User: The target is large ribosomal subunit protein eL18, from unclassified Candidatus Micrarchaeota.

Target sequence: MVKKGPENIQTRKLAANLEATGRKNKSGLWERVASILNKPSRSRCEVNLDRLDKITKEGDTAVVAGKILGNGALTHKLTIAYWKASASALEKIKASGSKAMTLAEMAEKNPKGSKTILVK

Starting antibody Fv, numbered sequentially along each chain: VH: QVQLQQSGPEDVKPGASVKISCKASGYSITDKDYAMNWVKQSPGKGLEWLAHIYADKNTNYNPSLKSRATLTVDKSSSTVYLELRSLTSEDSSVYYCARLDFLSDGGYFSYWGQGTTVTVSS VL: DIVMTQTPSSLPVSLGDQASISCRSSQSLKFDGVYDSLEWYLQKPGQSPKLLIYKVSNRASGVPDRFSGSGSGTDFTLKISRVEAEDLGIYYCFQLLSDSSTFGAGTKLELK

Here is the predicted structure of the unmutated complex.
């Protein structure tokens, strides 16, 4: 039988946490991220640093509802929240002077999801 | 108002199967914010998590079950079933269903059934 | 699997005593950088387990403030400031960080 939705408890806990944050703070961003995480993992984006760099500007905050892969580089500084990231991606993000954090960490610091770019 | 009502005691022989039920009321078992879990308690021993089933019917099992268990859901009766096969005396225990709540930022078992005693005797 | 080690296994007390129960996990219980995924349950004789504390220190609804939880990472403590008769039973710590969730072995709180 084909499985539907997330397969592990940690992703389900994250989606529930973000949905609750979105409802409590009237944040469409976190409700949308939670909705994406409630889908099967294959439905979540995988984004390389090249793409992330292309769609962002210096000082932007990007919320990646998926996994960051390490191809390419960042040419400007970002704050990035992600579900998963490869070790090489995290190293390159740090080397660029950008900040990386988990989606739960971002929701705690920015519960309204203000001034963010949703990458899905 | 949330209640989990389990089926009655079972006396069975080694090698048999048993199917115990957990009927949920006061909430929807199709709500993604909850998952039904089963927890085993052997005489004189502590609690052991066995399995869970999510609203989307995704399931996970404790490897200690050695693939002898199946969880199913009947939405029309709001009931979750645990089937245990190839029973041995080590399966003699009280079995609890427990609702896992994701709403409170951590997940925990907010409601428990009353327990179902399974006795496996030759 | 994450191993949960509780001490002591038995804790004899007099009513009115302070009680302290320790739980240590084999690895960090930090969830996604934001909180520790550790709960405490009480099971009284003949009853189902009942949630006392979630996320280390948050009391469940109806749980008296004489119950408090603390700790982080791998070391956690449940304290009862003044034991009452209704507090007797078996206390379990529990982690819900992995799909193979685990309970500690339990601590029996009983009268001397």
């Amino acid at each position: 039988m084909v499985k539907k939705g997330p397969e592990n408890i940690q992703t389900r806990k994250l989606a529930a946490n973000l949905e609750a944050t979105g409802r409590k703070n009237k944040s469409g961003l976190w409700e949308r991220v939670a909705s994406i995480l409630n889908k099967p993992s294959r439905s979540r984006c995988e984004v390389n640093l090249d793409r992330l760099d292309k769609i962002t500007k210096e000082g932007d905050t990007a919320v990646v509802a998926g996994k960051i892969l390490g191809n390419g580089a960042l040419t400007h500084k970002l704050t990035i929240a992600y579900w998963k990231a490869s070790a090489s991606a995290l190293e390159k993000i740090k080397a660029s002077g950008s900040k990386a954090m988990t989606l739960a960490e971002m929701a705690e610091k920015n519960p309204k999801g203000s001034k963010t770019i949703l990458v899905k | 108002q949330v209640q989990l009502q389990q089926s009655g005691p079972e006396d069975v022989k080694p090698g048999a199967s048993v199917k115990i039920s957990c009927k949920a009321s006061g909430y929807s078992i199709t709500d993604k914010d909850y998952a039904m879990n089963w927890v085993k308690q052997s005489p004189g021993k502590g609690l052991e998590w066995l399995a869970h089933i999510y609203a989307d019917k995704n399931t996970n099992y404790n490897p200690s079950l050695k693939s002898r268990a199946t969880l199913t859901v009947d939405k029309s009766s709001s009931t979750v079933y645990l089937e245990l096969r190839s029973l041995t005396s080590e399966d003699s225990s009280v079995y609890y269903c427990a609702r896992l709540d994701f709403l409170s930022d951590g997940g925990y078992f907010s409601y428990w059934g009353q327990g179902t005693t399974v006795t496996v005797s030759s | 699997d994450i191993v949960m080690t509780q001490t002591p296994s038995s804790l004899p007390v007099s009513l009115g005593d302070q009680a302290s129960i320790s739980c240590r996990s084999s690895q960090s219980l930090k969830f996604d950088g934001v909180y520790d995924s550790l709960e405490w349950y009480l099971q009284k004789p003949g009853q189902s387990p009942k949630l006392l504390i979630y996320k280390v220190s948050n009391r469940a609804s109806g749980v008296p403030d004489r119950f408090s939880g603390s700790g982080s990472g791998t070391d956690f403590t449940l304290k009862i400031s003044r034991v009452e008769a209704e507090d007797l039973g078996i206390y379990y710590c529990f982690q819900l960080l992995s799909d193979s969730s685990t309970f500690g072995a339990g601590t029996k709180l009983e009268l001397k």

Reply: The structures and binding outcomes here are all predictions, with no affinity measurements behind them.

User: The first trial makes heavy-chain mutations H:Y54F and H:L103R. H:Y54 rests against target I9 and R12, while H:L103 grazes target A20. How does the variant stack up against the start?

Reply: Ahead of it on predicted binding, so both mutations carry forward. H:F54 keeps the same contacts, H:R103 brushes target A16 and N17, and H:H52 now meets target I9. The tyrosine hydroxyl seems dispensable, but neither mutation can be credited alone.

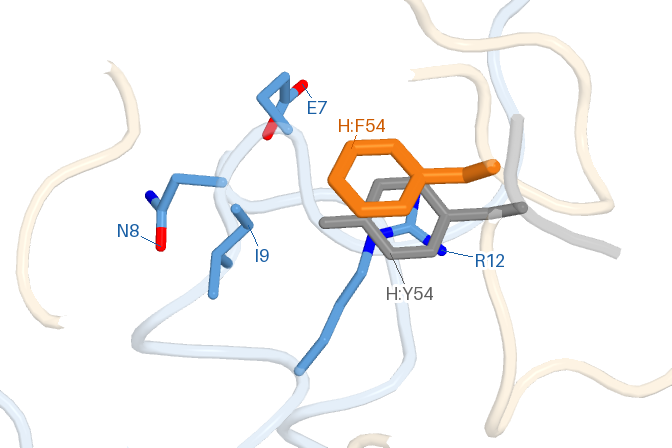
H:Y54F near target I9 and R12, with the old side chain gray, the new one orange and target residues blue. Throughout, dashed lines are the polar contacts of just the one model drawn; the text follows the consensus of the predictions, so the two can differ.

User: H:F102 lies against target I9, R12 and K13, and light-chain L:S37 hydrogen-bonds to that lysine. Would H:F102N with L:S37L raise or lower binding relative to the best design so far?

Reply: Lower it sharply, the predictions say. No reliable bound arrangement emerges. Asparagine may cover the nonpolar surface poorly, and leucine cannot make serine's side-chain hydrogen bond, so either could be responsible.

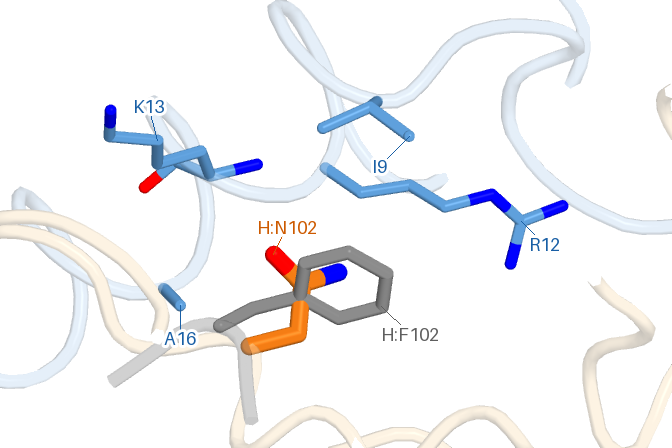
H:F102N overlaid on the earlier pose, beside target I9, R12 and K13.

User: Would H:F54L with L:S37V disrupt binding? H:F54 contacts target I9 and R12, and L:S37 bonds to target K13.

Reply: Yes, predicted binding is severely disrupted, and the antibody cannot be placed with confidence. Losing the flat ring, the serine hydroxyl or both may be the cause.

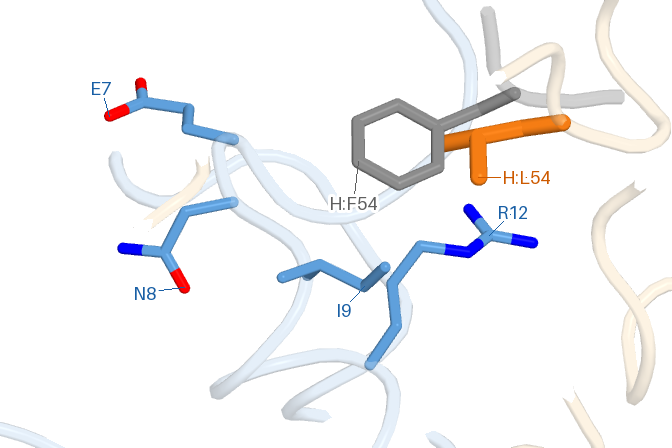
H:F54L with target E7, N8, I9 and R12.

User: L:F31 sits against target Q10, K13 and L14, while L:Y35 skims target K13 and N17. How does L:F31N with L:Y35A compare with the best design so far?

Reply: It is predicted to fall behind. L:N31 only brushes target Q10 and T102, and L:A35 grazes target A104. The L:L96 backbone gains a hydrogen bond to target Q10, but L:D32 loses its bond to the target A104 backbone, and H:K32 leaves target N38. Lost packing from L:F31 is a plausible cause, though both rings go together.

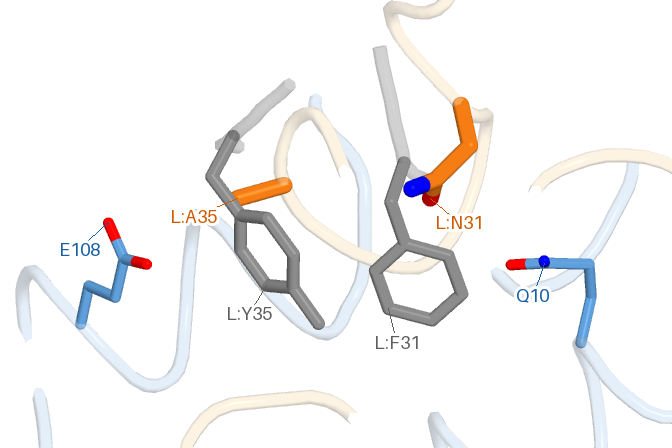
L:F31N and L:Y35A with target Q10 and E108, the old binder overlaid on the new pose.

User: Would H:F102T with L:D99W strengthen or weaken binding? H:F102 covers target I9, R12 and K13; L:D99 touches target N8 and hydrogen-bonds to the target I9 backbone.

Reply: It is expected to weaken it greatly. There is no dependable structure to inspect, but threonine may be too small to replace the ring, and tryptophan puts bulk where aspartate accepts a backbone hydrogen bond.

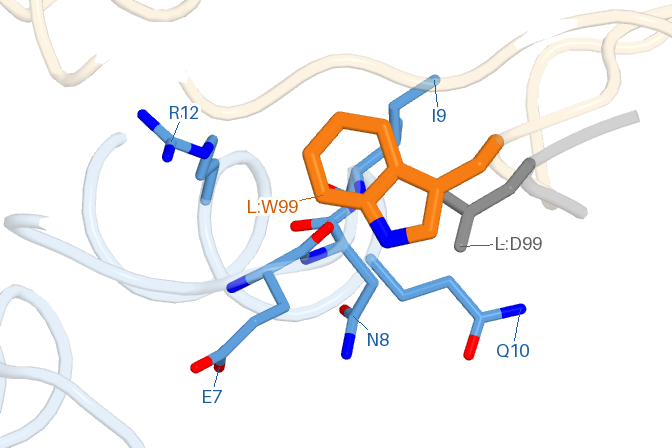
L:D99W overlaid on the earlier pose, near target N8, I9 and Q10.

User: H:S104 bonds through its backbone to target N17, and L:F31 contacts target Q10, K13 and L14. Would H:S104E with L:F31Y disrupt binding?

Reply: Yes, modelled binding is weaker. H:E104 rests on target A20, without the bond to N17. L:Y31 still meets target Q10 but trades its other packing for a hydrogen bond to the target L14 backbone. Elsewhere, H:D56 and L:L96 gain hydrogen bonds, while L:D32 loses its bond to target A104 and L:L97 its packing against target Q10. The new polar contacts apparently do not repay the losses.

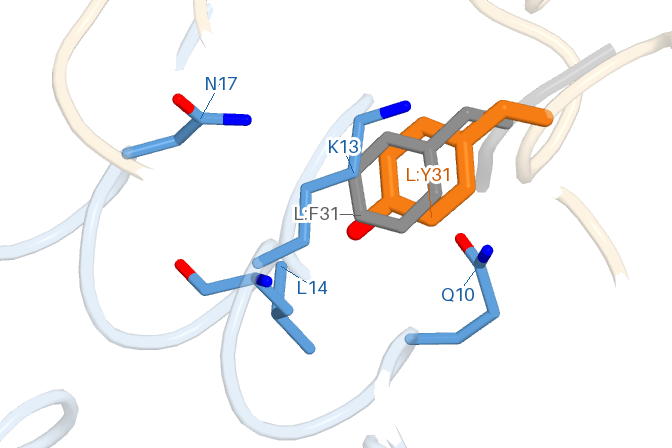
L:F31Y with target Q10, K13, L14 and N17.

User: H:N60 only grazes target E7, whereas H:F102 presses against target I9, R12 and K13. How does H:N60S with H:F102R stack up?

Reply: Far behind the best design so far in the predictions, with no trustworthy pose. Arginine would bring positive charge beside target R12 and K13, which seems a likelier problem than shortening a peripheral asparagine.

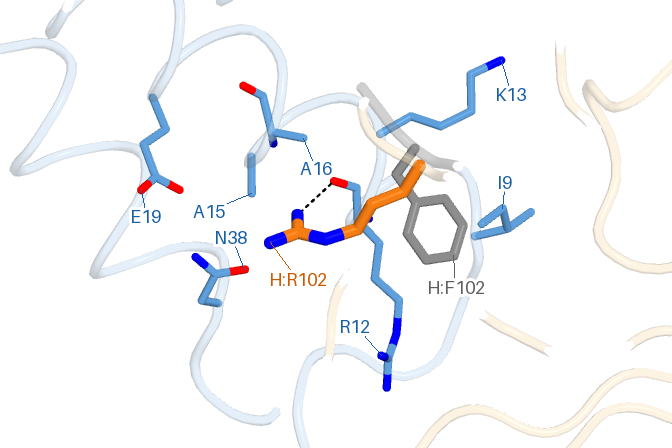
H:F102R with target I9, R12, K13 and E19.

User: Would H:F102I with H:S104R raise or lower binding? At stake are the ring's contacts with target I9, R12 and K13, and the serine's backbone bond to target N17.

Reply: Neither; predicted binding is about unchanged, and the mutations are not kept. H:I102 contacts target R12, K13 and A16, while H:R104 just reaches target N17. L:D99 gains packing against target I9 as H:H52 loses it, and H:K32 and H:N58 also lose contacts. This suggests that H:102 can do without a ring if it stays hydrophobic.

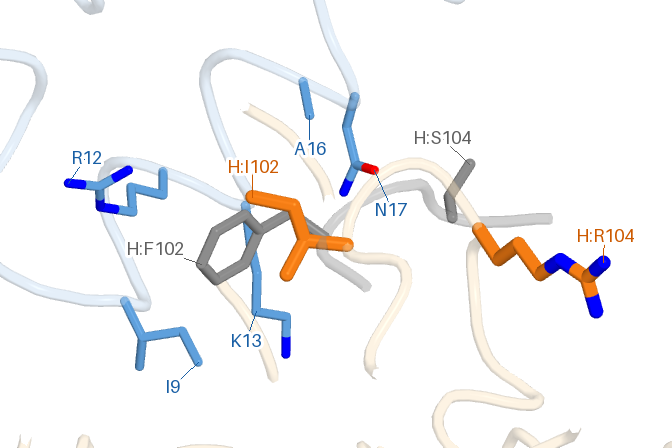
H:F102I and H:S104R with target I9, R12, K13, A16 and N17.

User: H:Y108 lies along target K13 and hydrogen-bonds to it, and H:S104 has its backbone bond to target N17. Would H:S104T with H:Y108Q disrupt binding?

Reply: No, computed binding looks undisturbed, and the best design so far stays. H:T104 and H:Q108 only skim target N17 and K13, respectively. H:D56 gains a bond to the target G5 backbone, while L:D32 loses its bond to target A104. The original contacts may matter little, or their loss may be offset.

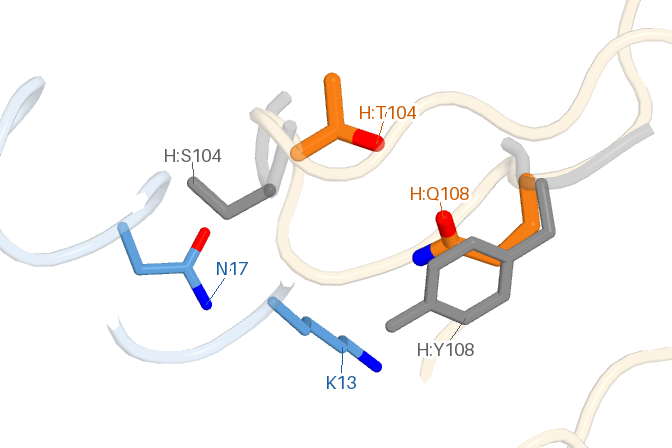
H:S104T and H:Y108Q with target K13 and N17.

User: H:D33 sits near the like-charged target E19, and L:V34 contacts target A104, E105 and E108. How does H:D33N with L:V34I compare with the best design so far?

Reply: Behind it on predicted binding. H:N33 brushes target A16, and L:I34 keeps valine's partners. Removing a repulsion ought to help, so these contacts do not explain the result. Packing lost elsewhere, by H:K32 against target N38 and H:H52 against target I9, may contribute.

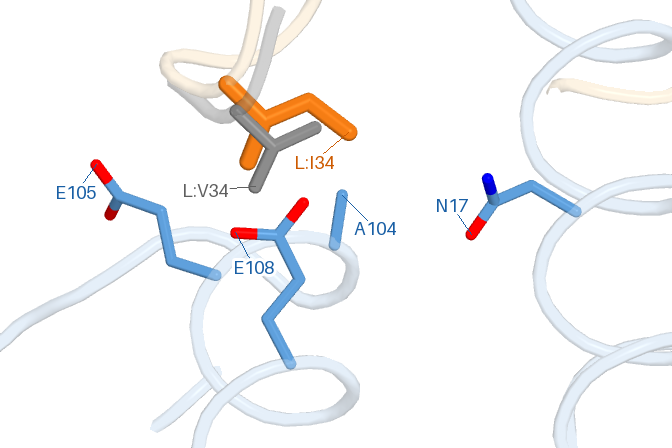
L:V34I with target A104, E105 and E108.

User: Which way would H:F102Y with L:F31D move binding? Both phenylalanines touch target K13, with H:F102 also on target I9 and R12, and L:F31 on target Q10 and L14.

Reply: Steeply down, according to the predictions, which give no credible complex. The added hydroxyl may be hard to bury, and aspartate replaces a broad nonpolar face with a small charged group. Their effects cannot be separated here.

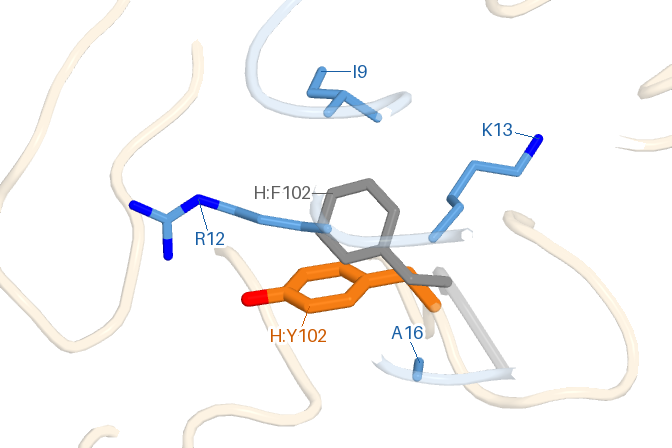
H:F102Y with target I9, R12, K13 and A16.

User: Would H:F102W with L:Y35F disrupt binding? H:F102 rests on target I9, R12 and K13, while L:Y35 lightly touches target K13 and N17.

Reply: Yes, a large loss is predicted, and the binding geometry is uncertain. Tryptophan may be too bulky for this stretch of target helix, although a role for the missing L:Y35 hydroxyl cannot be excluded.

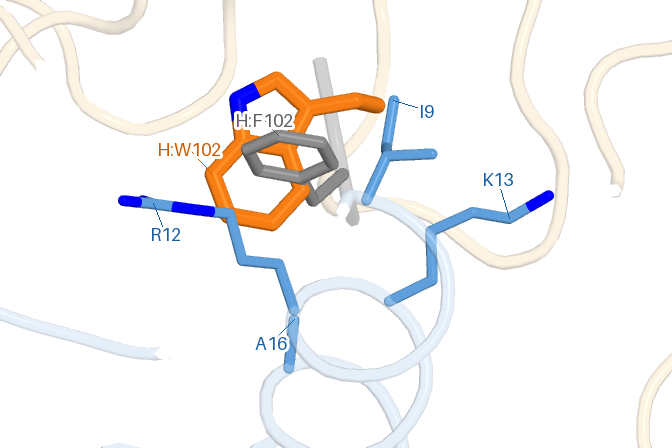
H:F102W with target I9, R12, K13 and A16.

User: L:D32 contacts target T102 and A104, hydrogen-bonding to both, and H:F102 covers target I9, R12 and K13. How does H:F102L with L:D32E stack up?

Reply: Ahead of the best design so far on predicted binding, so both mutations are kept. H:L102 retains the ring's partners. L:E32 keeps its backbone bond to target T102 and its packing against A104, and now reaches target L14, though the A104 bond and T102 packing go. H:H52 and H:N58 also lose contacts. Leucine may fit the helix more comfortably, or glutamate's extra length may help.

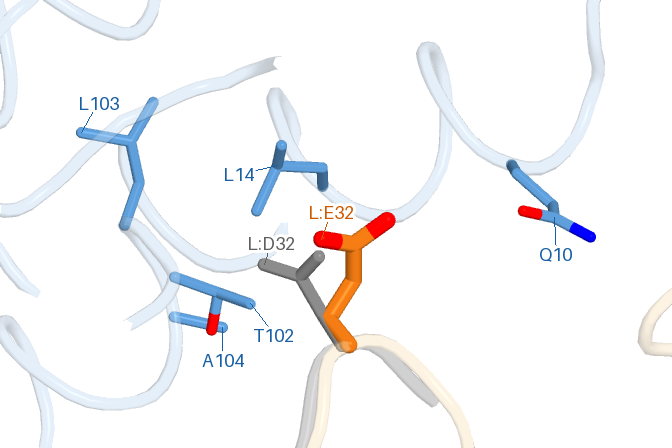
L:D32E with target L14, T102 and A104.

User: Would H:L102D with L:E32Q raise or lower binding? H:L102 meets target I9, R12 and K13, and L:E32 engages target L14, T102 and A104.

Reply: A steep drop is expected, with no convincing bound structure. Although target R12 and K13 are positive, H:102 probably needs to cover their hydrocarbon stems and I9, which aspartate would do poorly. Neutralizing L:E32 could also contribute.

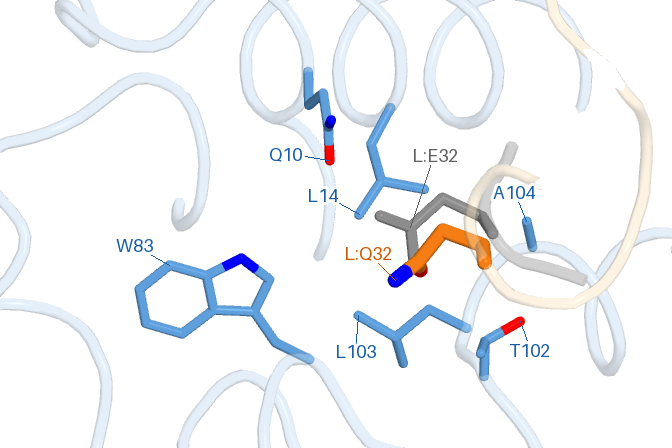
L:E32Q overlaid on the earlier pose, near target L14, T102 and A104.

User: Which design is best overall?

Reply: The one carrying H:Y54F, H:F102L, H:L103R and L:D32E. It is predicted to bind far better than the start, with moderate confidence in the modelled interface.

Its sequence: VH: QVQLQQSGPEDVKPGASVKISCKASGYSITDKDYAMNWVKQSPGKGLEWLAHIFADKNTNYNPSLKSRATLTVDKSSSTVYLELRSLTSEDSSVYYCARLDLRSDGGYFSYWGQGTTVTVSS VL: DIVMTQTPSSLPVSLGDQASISCRSSQSLKFEGVYDSLEWYLQKPGQSPKLLIYKVSNRASGVPDRFSGSGSGTDFTLKISRVEAEDLGIYYCFQLLSDSSTFGAGTKLELK

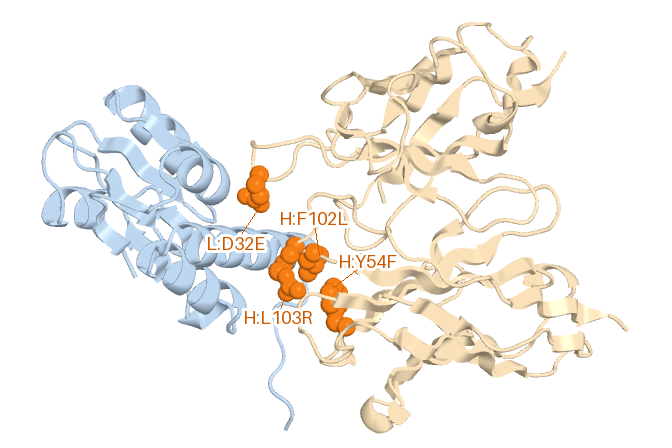
The final complex, with the target pale blue, the binder pale orange and side chains changed from the start as orange spheres.

User: What does this target want from a binder?

Reply: The predictions favor nonpolar cover for the target helix from I9 to L14: phenylalanine at H:54 and L:31, and leucine at H:102, where phenylalanine and isoleucine also appear workable. Beside that helix, the favored design has glutamate at L:32 and valine at L:34, both against target A104. Polar contacts surround this core, with salt bridges from H:K32 to target E19 and H:D56 to target R12, and hydrogen bonds from L:S37 to target K13 and L:D99 to the target I9 backbone. H:108 seems more forgiving.

The predictions argue against polar, charged or oversized side chains at H:102, more polar replacements for L:F31, and nonpolar ones for L:S37 or L:D99. Because every mutation comes paired with another, each preference is an inference, best supported at H:102.